The target is a Streptomyces transcriptional regulator of the HxlR family, possibly just one domain of the protein.

Target sequence: MKGAHVTRSRARDTNVCGVTAAIAVIDGKWKTVLLWLLESGPWRPGELRRRLPGLSEKVLTQALREMEADGLVHRVVHDELPLKTVYSLTPFGRELSEALGPVSDWGHRRLEKLAQAQSAS

The binder is a 63-residue helical minibinder that starts as: SADEQIRELSREFDRKLAVVERKQREVAGSSEEAREAVLYEKAGLILDLWSRVKAVFPADDAQ

In silico complex, binder last:
């Protein structure tokens, strides 16, 4: 049990803290927004920046590299002139992105219900 | 405009994040439960930004 505890503790900690594990990969100001934008990808970095004013090239590149390291996005470099780099979601990244939508939709509906209840009061 | 709305959301996020990151440093040596509570608070800010930025764009493919 204790030897398996090292592996089981990591798996148990991950399972018990599954939300925490998910939070770790979305931990970054723009990462969830980037996941959402990439649902309709692939996109070039410049196209992503144009949709998010104030997002510097440095910040975007760092976020995309972290997301690539976490297995959420795939970077493709086309050997063209000029060189073309595009980003798209991996299947794993698409799964995560799609998980965020239903929660957000449910939350928005709850806020509407609360607003209606307050108005009725 | 959309650009101004996103910049305002970004500034609001930064102000709130600074508070949460201070809390995060304060609990760094505390129990796992205390650290997780602050982590969940940070996640809430991130998801709020995500939700509100999406609302600035129409429901289509982020234009």
């Amino acid at each position: 049990m204790k030897g398996a505890h090292v592996t089981r503790s990591r798996a148990r900690d991950t399972n018990v803290c599954g939300v925490t594990a998910a939070i770790a990969v979305i931990d970054g100001k723009w990462k969830t927004v980037l996941l959402w934008l990439l649902e309709s990808g692939p996109w070039r970095p410049g196209e992503l920046r144009r949709r998010l004013p104030g997002l510097s090239e440095k910040v975007l590149t760092q976020a995309l590299r972290e997301m690539e390291a976490d297995g959420l996005v795939h970077r493709v470099v086309h050997d063209e002139l000029p060189l073309k780099t595009v980003y798209s979601l991996t299947p794993f990244g698409r799964e995560l992105s799609e998980a965020l939508g239903p929660v957000s939709d449910w939350g928005h509906r709850r806020l509407e219900k609360l607003a209606q209840a307050q108005s009725a009061s | 405009s959309a650009d101004e709305q996103i910049r305002e959301l970004s500034r609001e996020f930064d102000r709130k994040l600074a508070v949460v990151e201070r809390k995060q440093r304060e609990v760094a040596g505390s129990s796992e439960e205390a650290r997780e509570a602050v982590l969940y608070e940070k996640a809430g800010l991130i998801l709020d930004l995500w939700s509100r930025v999406k609302a600035v764009f129409p429901a289509d493919d982020a234009q």

The site is largely helical. The binder's first helix meets target K29, W30 and P53, while its second runs from target T20 and I23, past the D27 loop, to V33, W36 and L100. Every structure here is a prediction, and effects on binding are computed from those models rather than measured. Each candidate carries edits to the parent, the best binder so far.

## Candidate 1

Y40F leaves predicted binding about the same. On the second helix, binder Y40 hydrogen-bonds to target T20 and rests against I23. Phenylalanine gives up that bond, keeps target I23 and adds V19, so the hydroxyl seems dispensable beside this nonpolar patch. The parent stays.

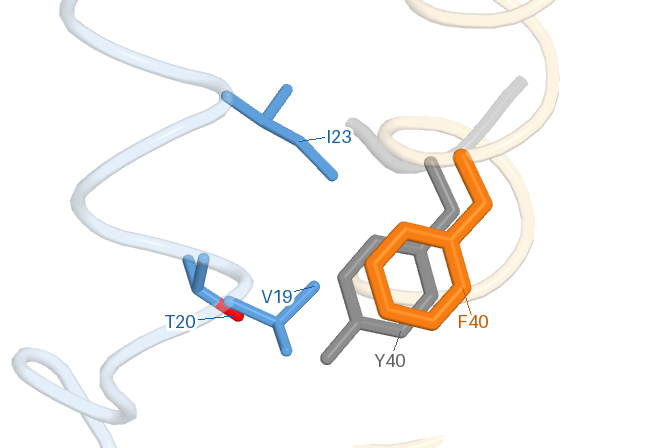
Y40F beside target V19, T20 and I23, with the old side chain gray, the new one orange and target residues blue. These views use one predicted model apiece and draw its polar contacts as dashes; the text follows the consensus of the predictions, so the two can differ.

## Candidate 2

D3E makes no appreciable difference to the modelled interaction. Either acid, near the start of the first helix, lies against target P53. Elsewhere, binder I46 gains target G28 and binder W50 loses its hydrogen bond to the target T32 backbone. The edit is dropped.

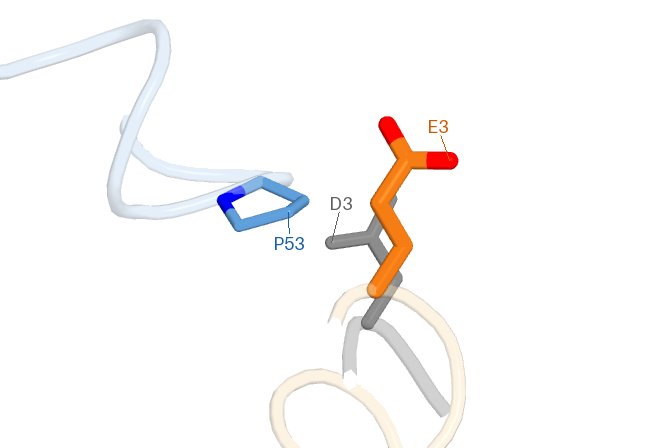
D3E beside target P53.

## Candidate 3

R7I/S10E/L49D/K54M is predicted to weaken binding greatly, and the binder can no longer be placed reliably. In the parent, binder S10 hydrogen-bonds to target K29, and L49 covers target K29 and W30. Aspartate in that leucine's nonpolar seat is a plausible culprit, but the edits also alter contacts with target P53 and W36.

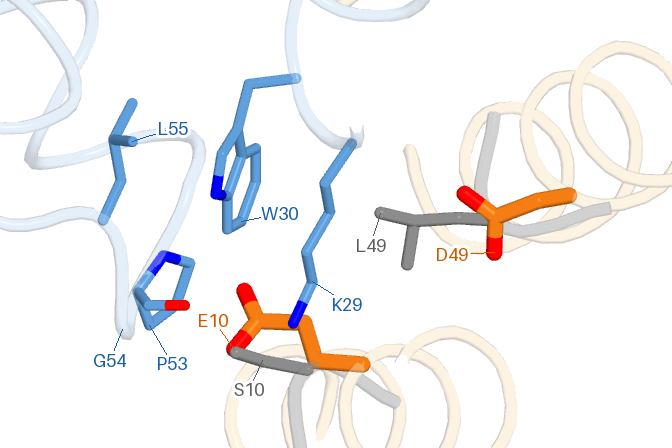
S10E and L49D near target K29, W30 and P53.

## Candidate 4

With F13Y/D14R/I46P/K54R, predicted binding is far weaker and the pose uncertain. Binder D14 normally forms a salt bridge with target K29, which arginine cannot do. Proline at 46, opposite target D27, would probably distort the middle of the second helix. Either could account for the loss.

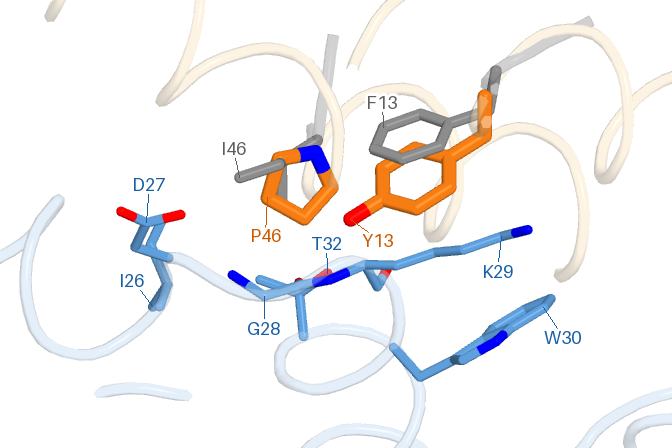
I46P and F13Y laid onto the parent's pose, near target D27, K29 and W30.

## Candidate 5

E36P is predicted to strengthen binding. Binder E36 only grazes target C17 and T20, and proline makes no lasting contact. Elsewhere, binder I6 reaches target L52, I46 reaches G28, and S10 adds a backbone hydrogen bond to K29. Binder W50 loses target G101 and its bond to T32.

The effect looks indirect: proline is often comfortable near the start of a helix, and may adjust how this one sits. This candidate becomes the parent.

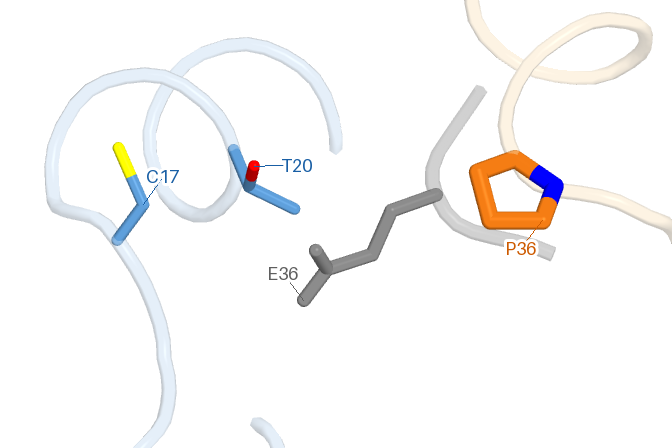
E36P near target C17 and T20.

## Candidate 6

The modelled interaction gets much weaker with D3K/F13H/K42E/K54Q. The new residues at 3, 13 and 54 still touch target P53, K29 and W36, respectively. However, binder K42's salt bridge with target D27 gives way to one acid facing another, and binder I6 loses target L52. Repulsion is the likeliest explanation, though it is not isolated.

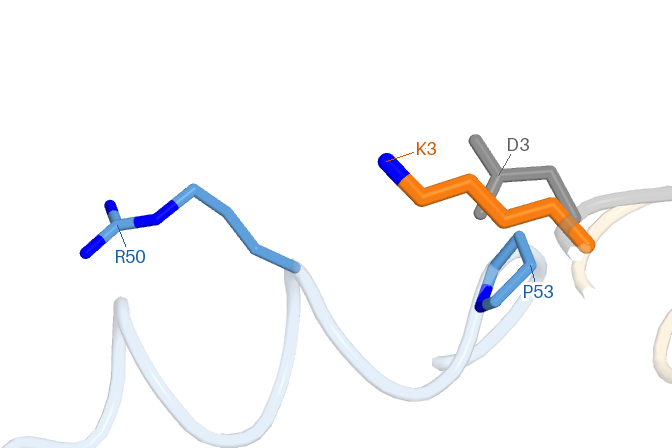
D3K near target R50 and P53.

## Candidate 7

L39R sharply weakens predicted binding. Binder L39 touched target T20 and I23 at the start, but has no persistent contact in this parent, and neither does arginine. The contacts do not explain the result, and the leucine stays.

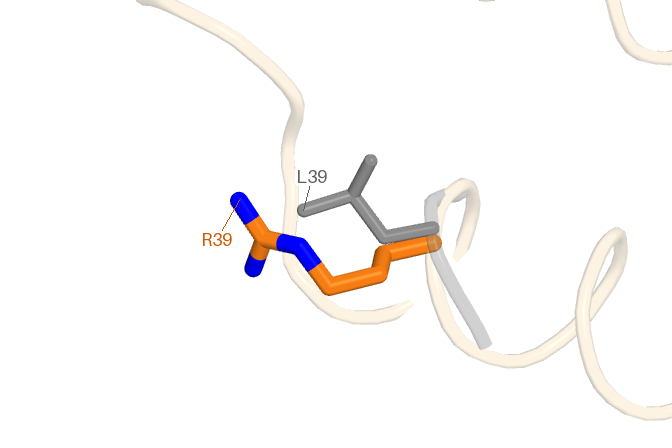
L39R, with no target residue close enough to be drawn.

## Candidate 8

For E33S/L47A/L49F/F57Y, predicted binding is much weaker, with no dependable pose. Binder E33 sits in a loop without steady target contact. Alanine at 47 probably falls short of target I26, while larger side chains at 49 and 57 might crowd target W30 and W36. Their contributions cannot be separated.

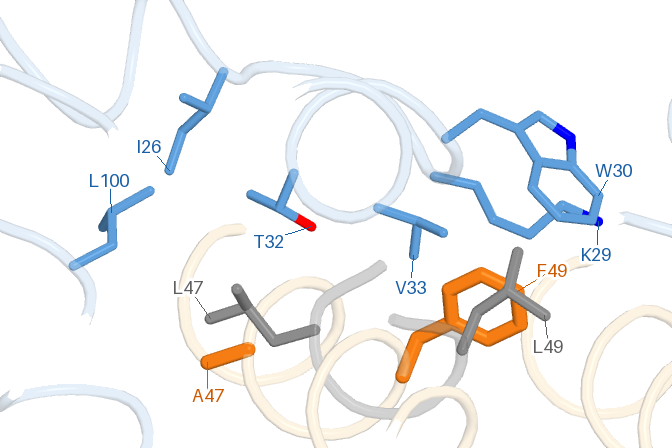
L49F and L47A near target I26, K29, W30 and L100.

## Candidate 9

F13S/D14S/L47A/K54H is also predicted to weaken binding severely, leaving the complex poorly defined. Serines replace both the ring and the acid that meet target K29, and the residues facing target I26 and W36 change too. Losing packing and charge pairing together may be more than the interface tolerates.

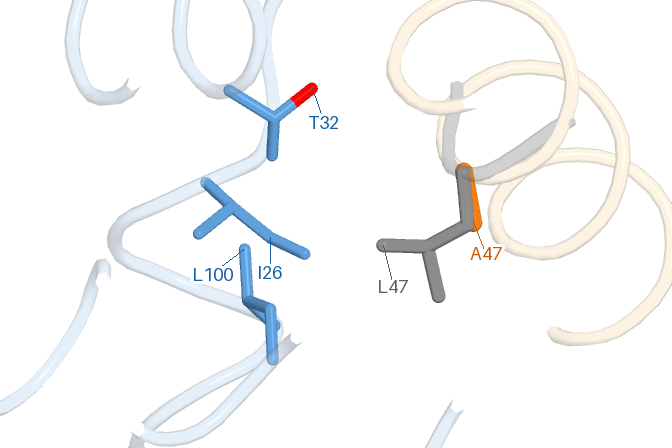
L47A laid onto the parent's pose, near target I26, T32 and L100.

## Candidate 10

K42Y/L49W/F57D/D61Q makes the modelled interaction far weaker, and no reliable placement emerges. Tyrosine cannot keep the salt bridge to target D27, tryptophan may be too bulky beside target W30, and aspartate replaces a ring lying against target W36 and R51. Binder D61 had no steady contact to lose.

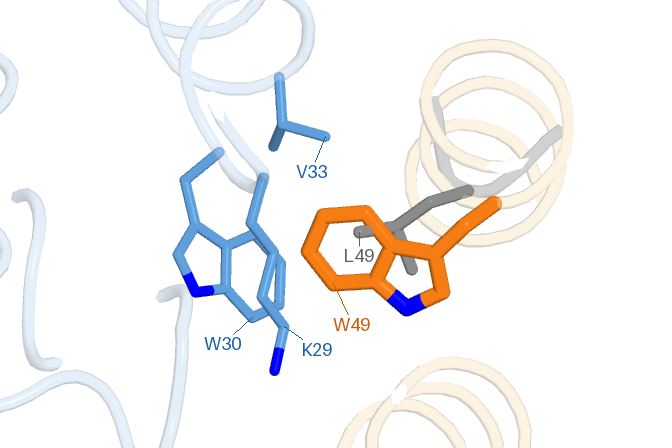
L49W laid onto the parent's pose, near target K29, W30 and V33.

## Candidate 11

Predicted binding is weaker with R7L/V53M. Leucine still meets target P53, and methionine keeps target V33 while reaching W30. But binder S10 and L49 both lose target W30, and binder I6 loses target L52. The longer side chain at 53 may displace its neighbours, although R7L could contribute. The parent is unchanged.

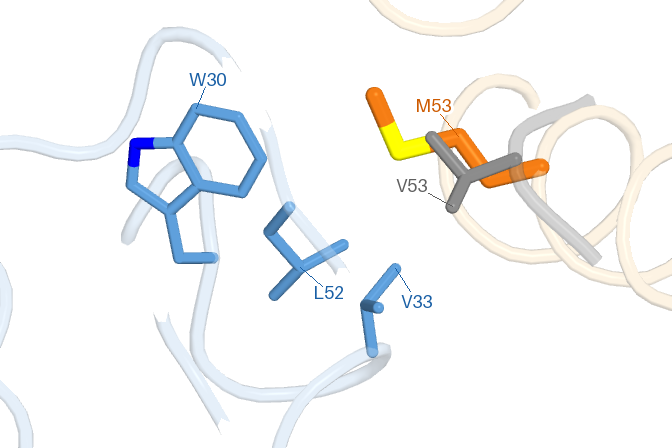
V53M near target W30, V33 and L52.

## Candidate 12

With Y40F/I46Y/W50R/P58E, the modelled interaction gets stronger. Binder I46 simply lay against target D27 and G28. Tyrosine spans target I26 through K29 and hydrogen-bonds to D27 and the G28 backbone, while its own backbone bonds to T32.

At 50, tryptophan lay against target T32, V33, L100 and S104. Arginine keeps T32 and L100, adds W36, forms a salt bridge with E39, and hydrogen-bonds to S97 and the backbones of T32 and S97. Its long stem and charged tip seem suited to this mixed surface.

Binder F40 again meets target V19 and I23, and E58 has no steady contact. Binder L49 gains target V33, while S10 loses its backbone bond to K29. The new polar contacts plausibly drive the gain, but no single edit can take credit. All four pass into the new parent.

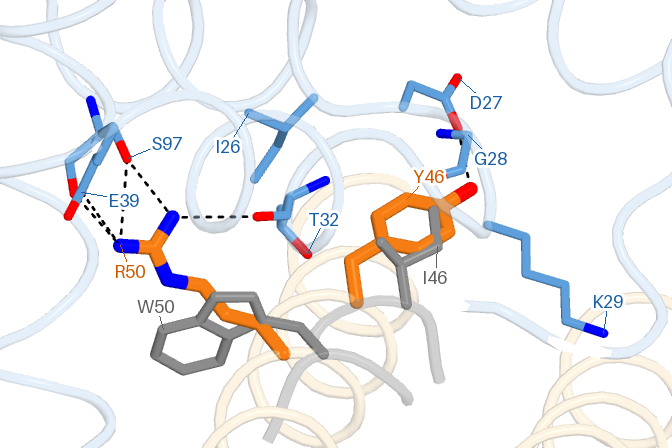
W50R and I46Y near target D27, G28, T32, E39 and S97.

## Candidate 13

L47W/R50K/S51N/K54L is predicted to weaken binding. Lysine at 50 touches target T32 and V33 but loses arginine's bonds to T32, E39 and S97, suggesting that positive charge alone is insufficient. Leucine at 54 keeps target W36 but forfeits the parent's salt bridge to D105. Binder W47 adds target I26 and T32, and N51 only brushes target H108, apparently too little to compensate.

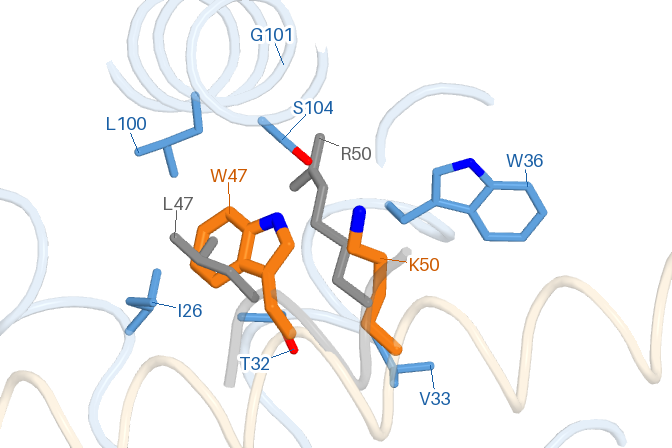
R50K and L47W near target I26, T32, V33 and L100.

## Candidate 14

Y46N/F57D leaves predicted binding far weaker and the binder's position unresolved. Asparagine is probably too short to cover the target D27 loop as tyrosine does. Aspartate at 57 again removes a nonpolar partner for target W36. Either could be responsible.

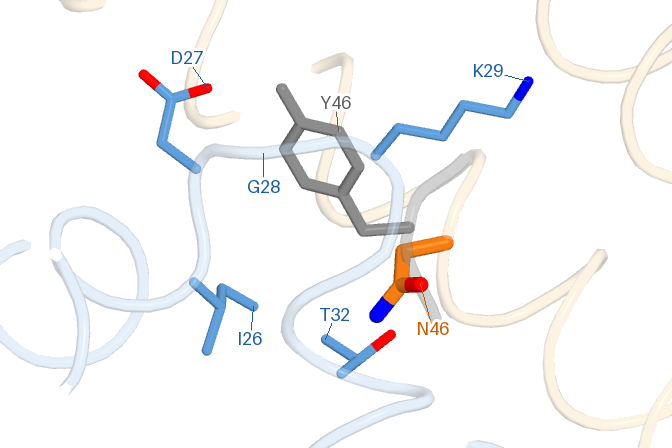
Y46N laid onto the parent's pose, near target D27, G28 and T32.

## Candidate 15

The modelled interaction weakens with Y46M/L47W. Methionine keeps target D27, G28 and the backbone bond to T32, but loses I26, K29 and tyrosine's side-chain hydrogen bonds. Tryptophan keeps target L100 and adds S104. The lost polar bonds may matter, though L47W also appeared in candidate 13 and could share the blame.

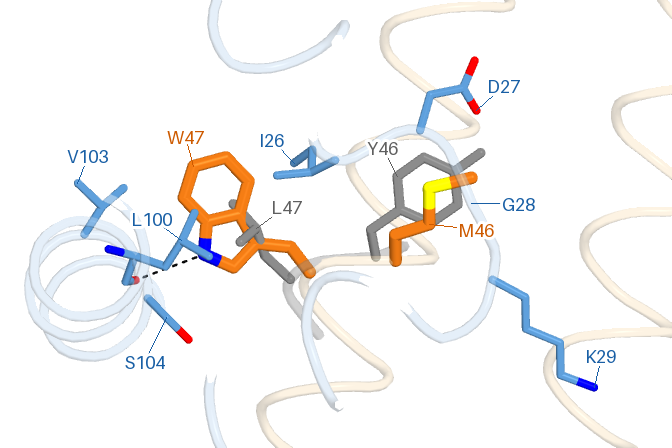
Y46M and L47W near target D27, G28, L100 and S104.

## Candidate 16

Y46R/F57L is predicted to strengthen binding. Like methionine, arginine covers less of the loop than tyrosine and keeps the backbone bond to target T32, but it also forms a salt bridge with target D27. Leucine preserves phenylalanine's contacts with target W36 and R51.

Nearby, binder E58 now touches target W36 and binder D61 pairs with target R51. Binder S10 also regains its backbone bond to target K29. Charge pairing at 46 and a closer fit around the smaller leucine could both help. Both edits are kept.

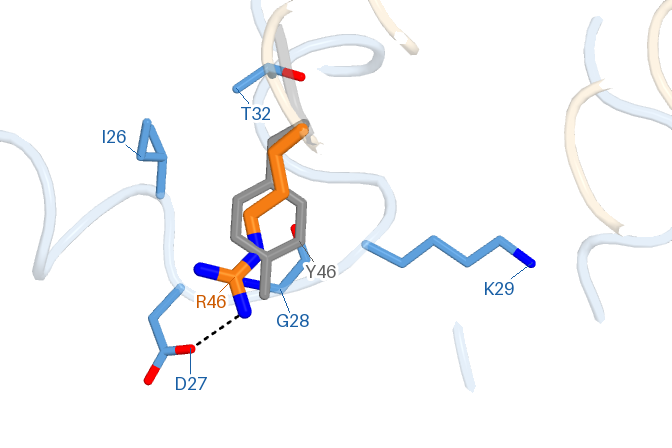
Y46R near target D27, G28 and T32.

## What the target wants

Candidate 16 is the best overall, with a confidently modelled interface and much stronger predicted binding than the start. It carries E36P/Y40F/I46R/W50R/F57L/P58E.

Final sequence: SADEQIRELSREFDRKLAVVERKQREVAGSSEEARPAVLFEKAGLRLDLRSRVKAVLEADDAQ

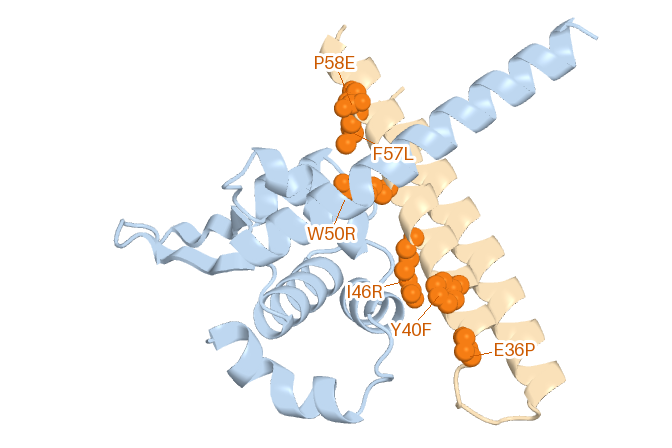
The final complex, with the target pale blue, the binder pale orange and side chains that differ from the start as orange spheres.

The predictions favor a second helix that combines nonpolar packing with well-placed charges, though most evidence comes from grouped edits. Arginine at binder 46 pairs with target D27, and arginine at 50 reaches target E39 and S97. Binder K54 and D61 complement target D105 and R51. On the first helix, binder S10, F13 and D14 surround target K29 with hydrogen bonds, a ring and an acid.

Between these polar contacts, the models favor moderately sized nonpolar residues: binder L47 against target L100, L49 and V53 around target V33, and L57 against target W36. Either tyrosine or phenylalanine suits binder 40 beside target I23. Proline at 36 and leucine at 39 are favored without lasting target contact.

The predictions argue against arginine at 39 and, less directly, against an acid facing target D27, aspartate at 49 or 57, extra bulk at 47, 49 or 53, and proline in the middle of the second helix.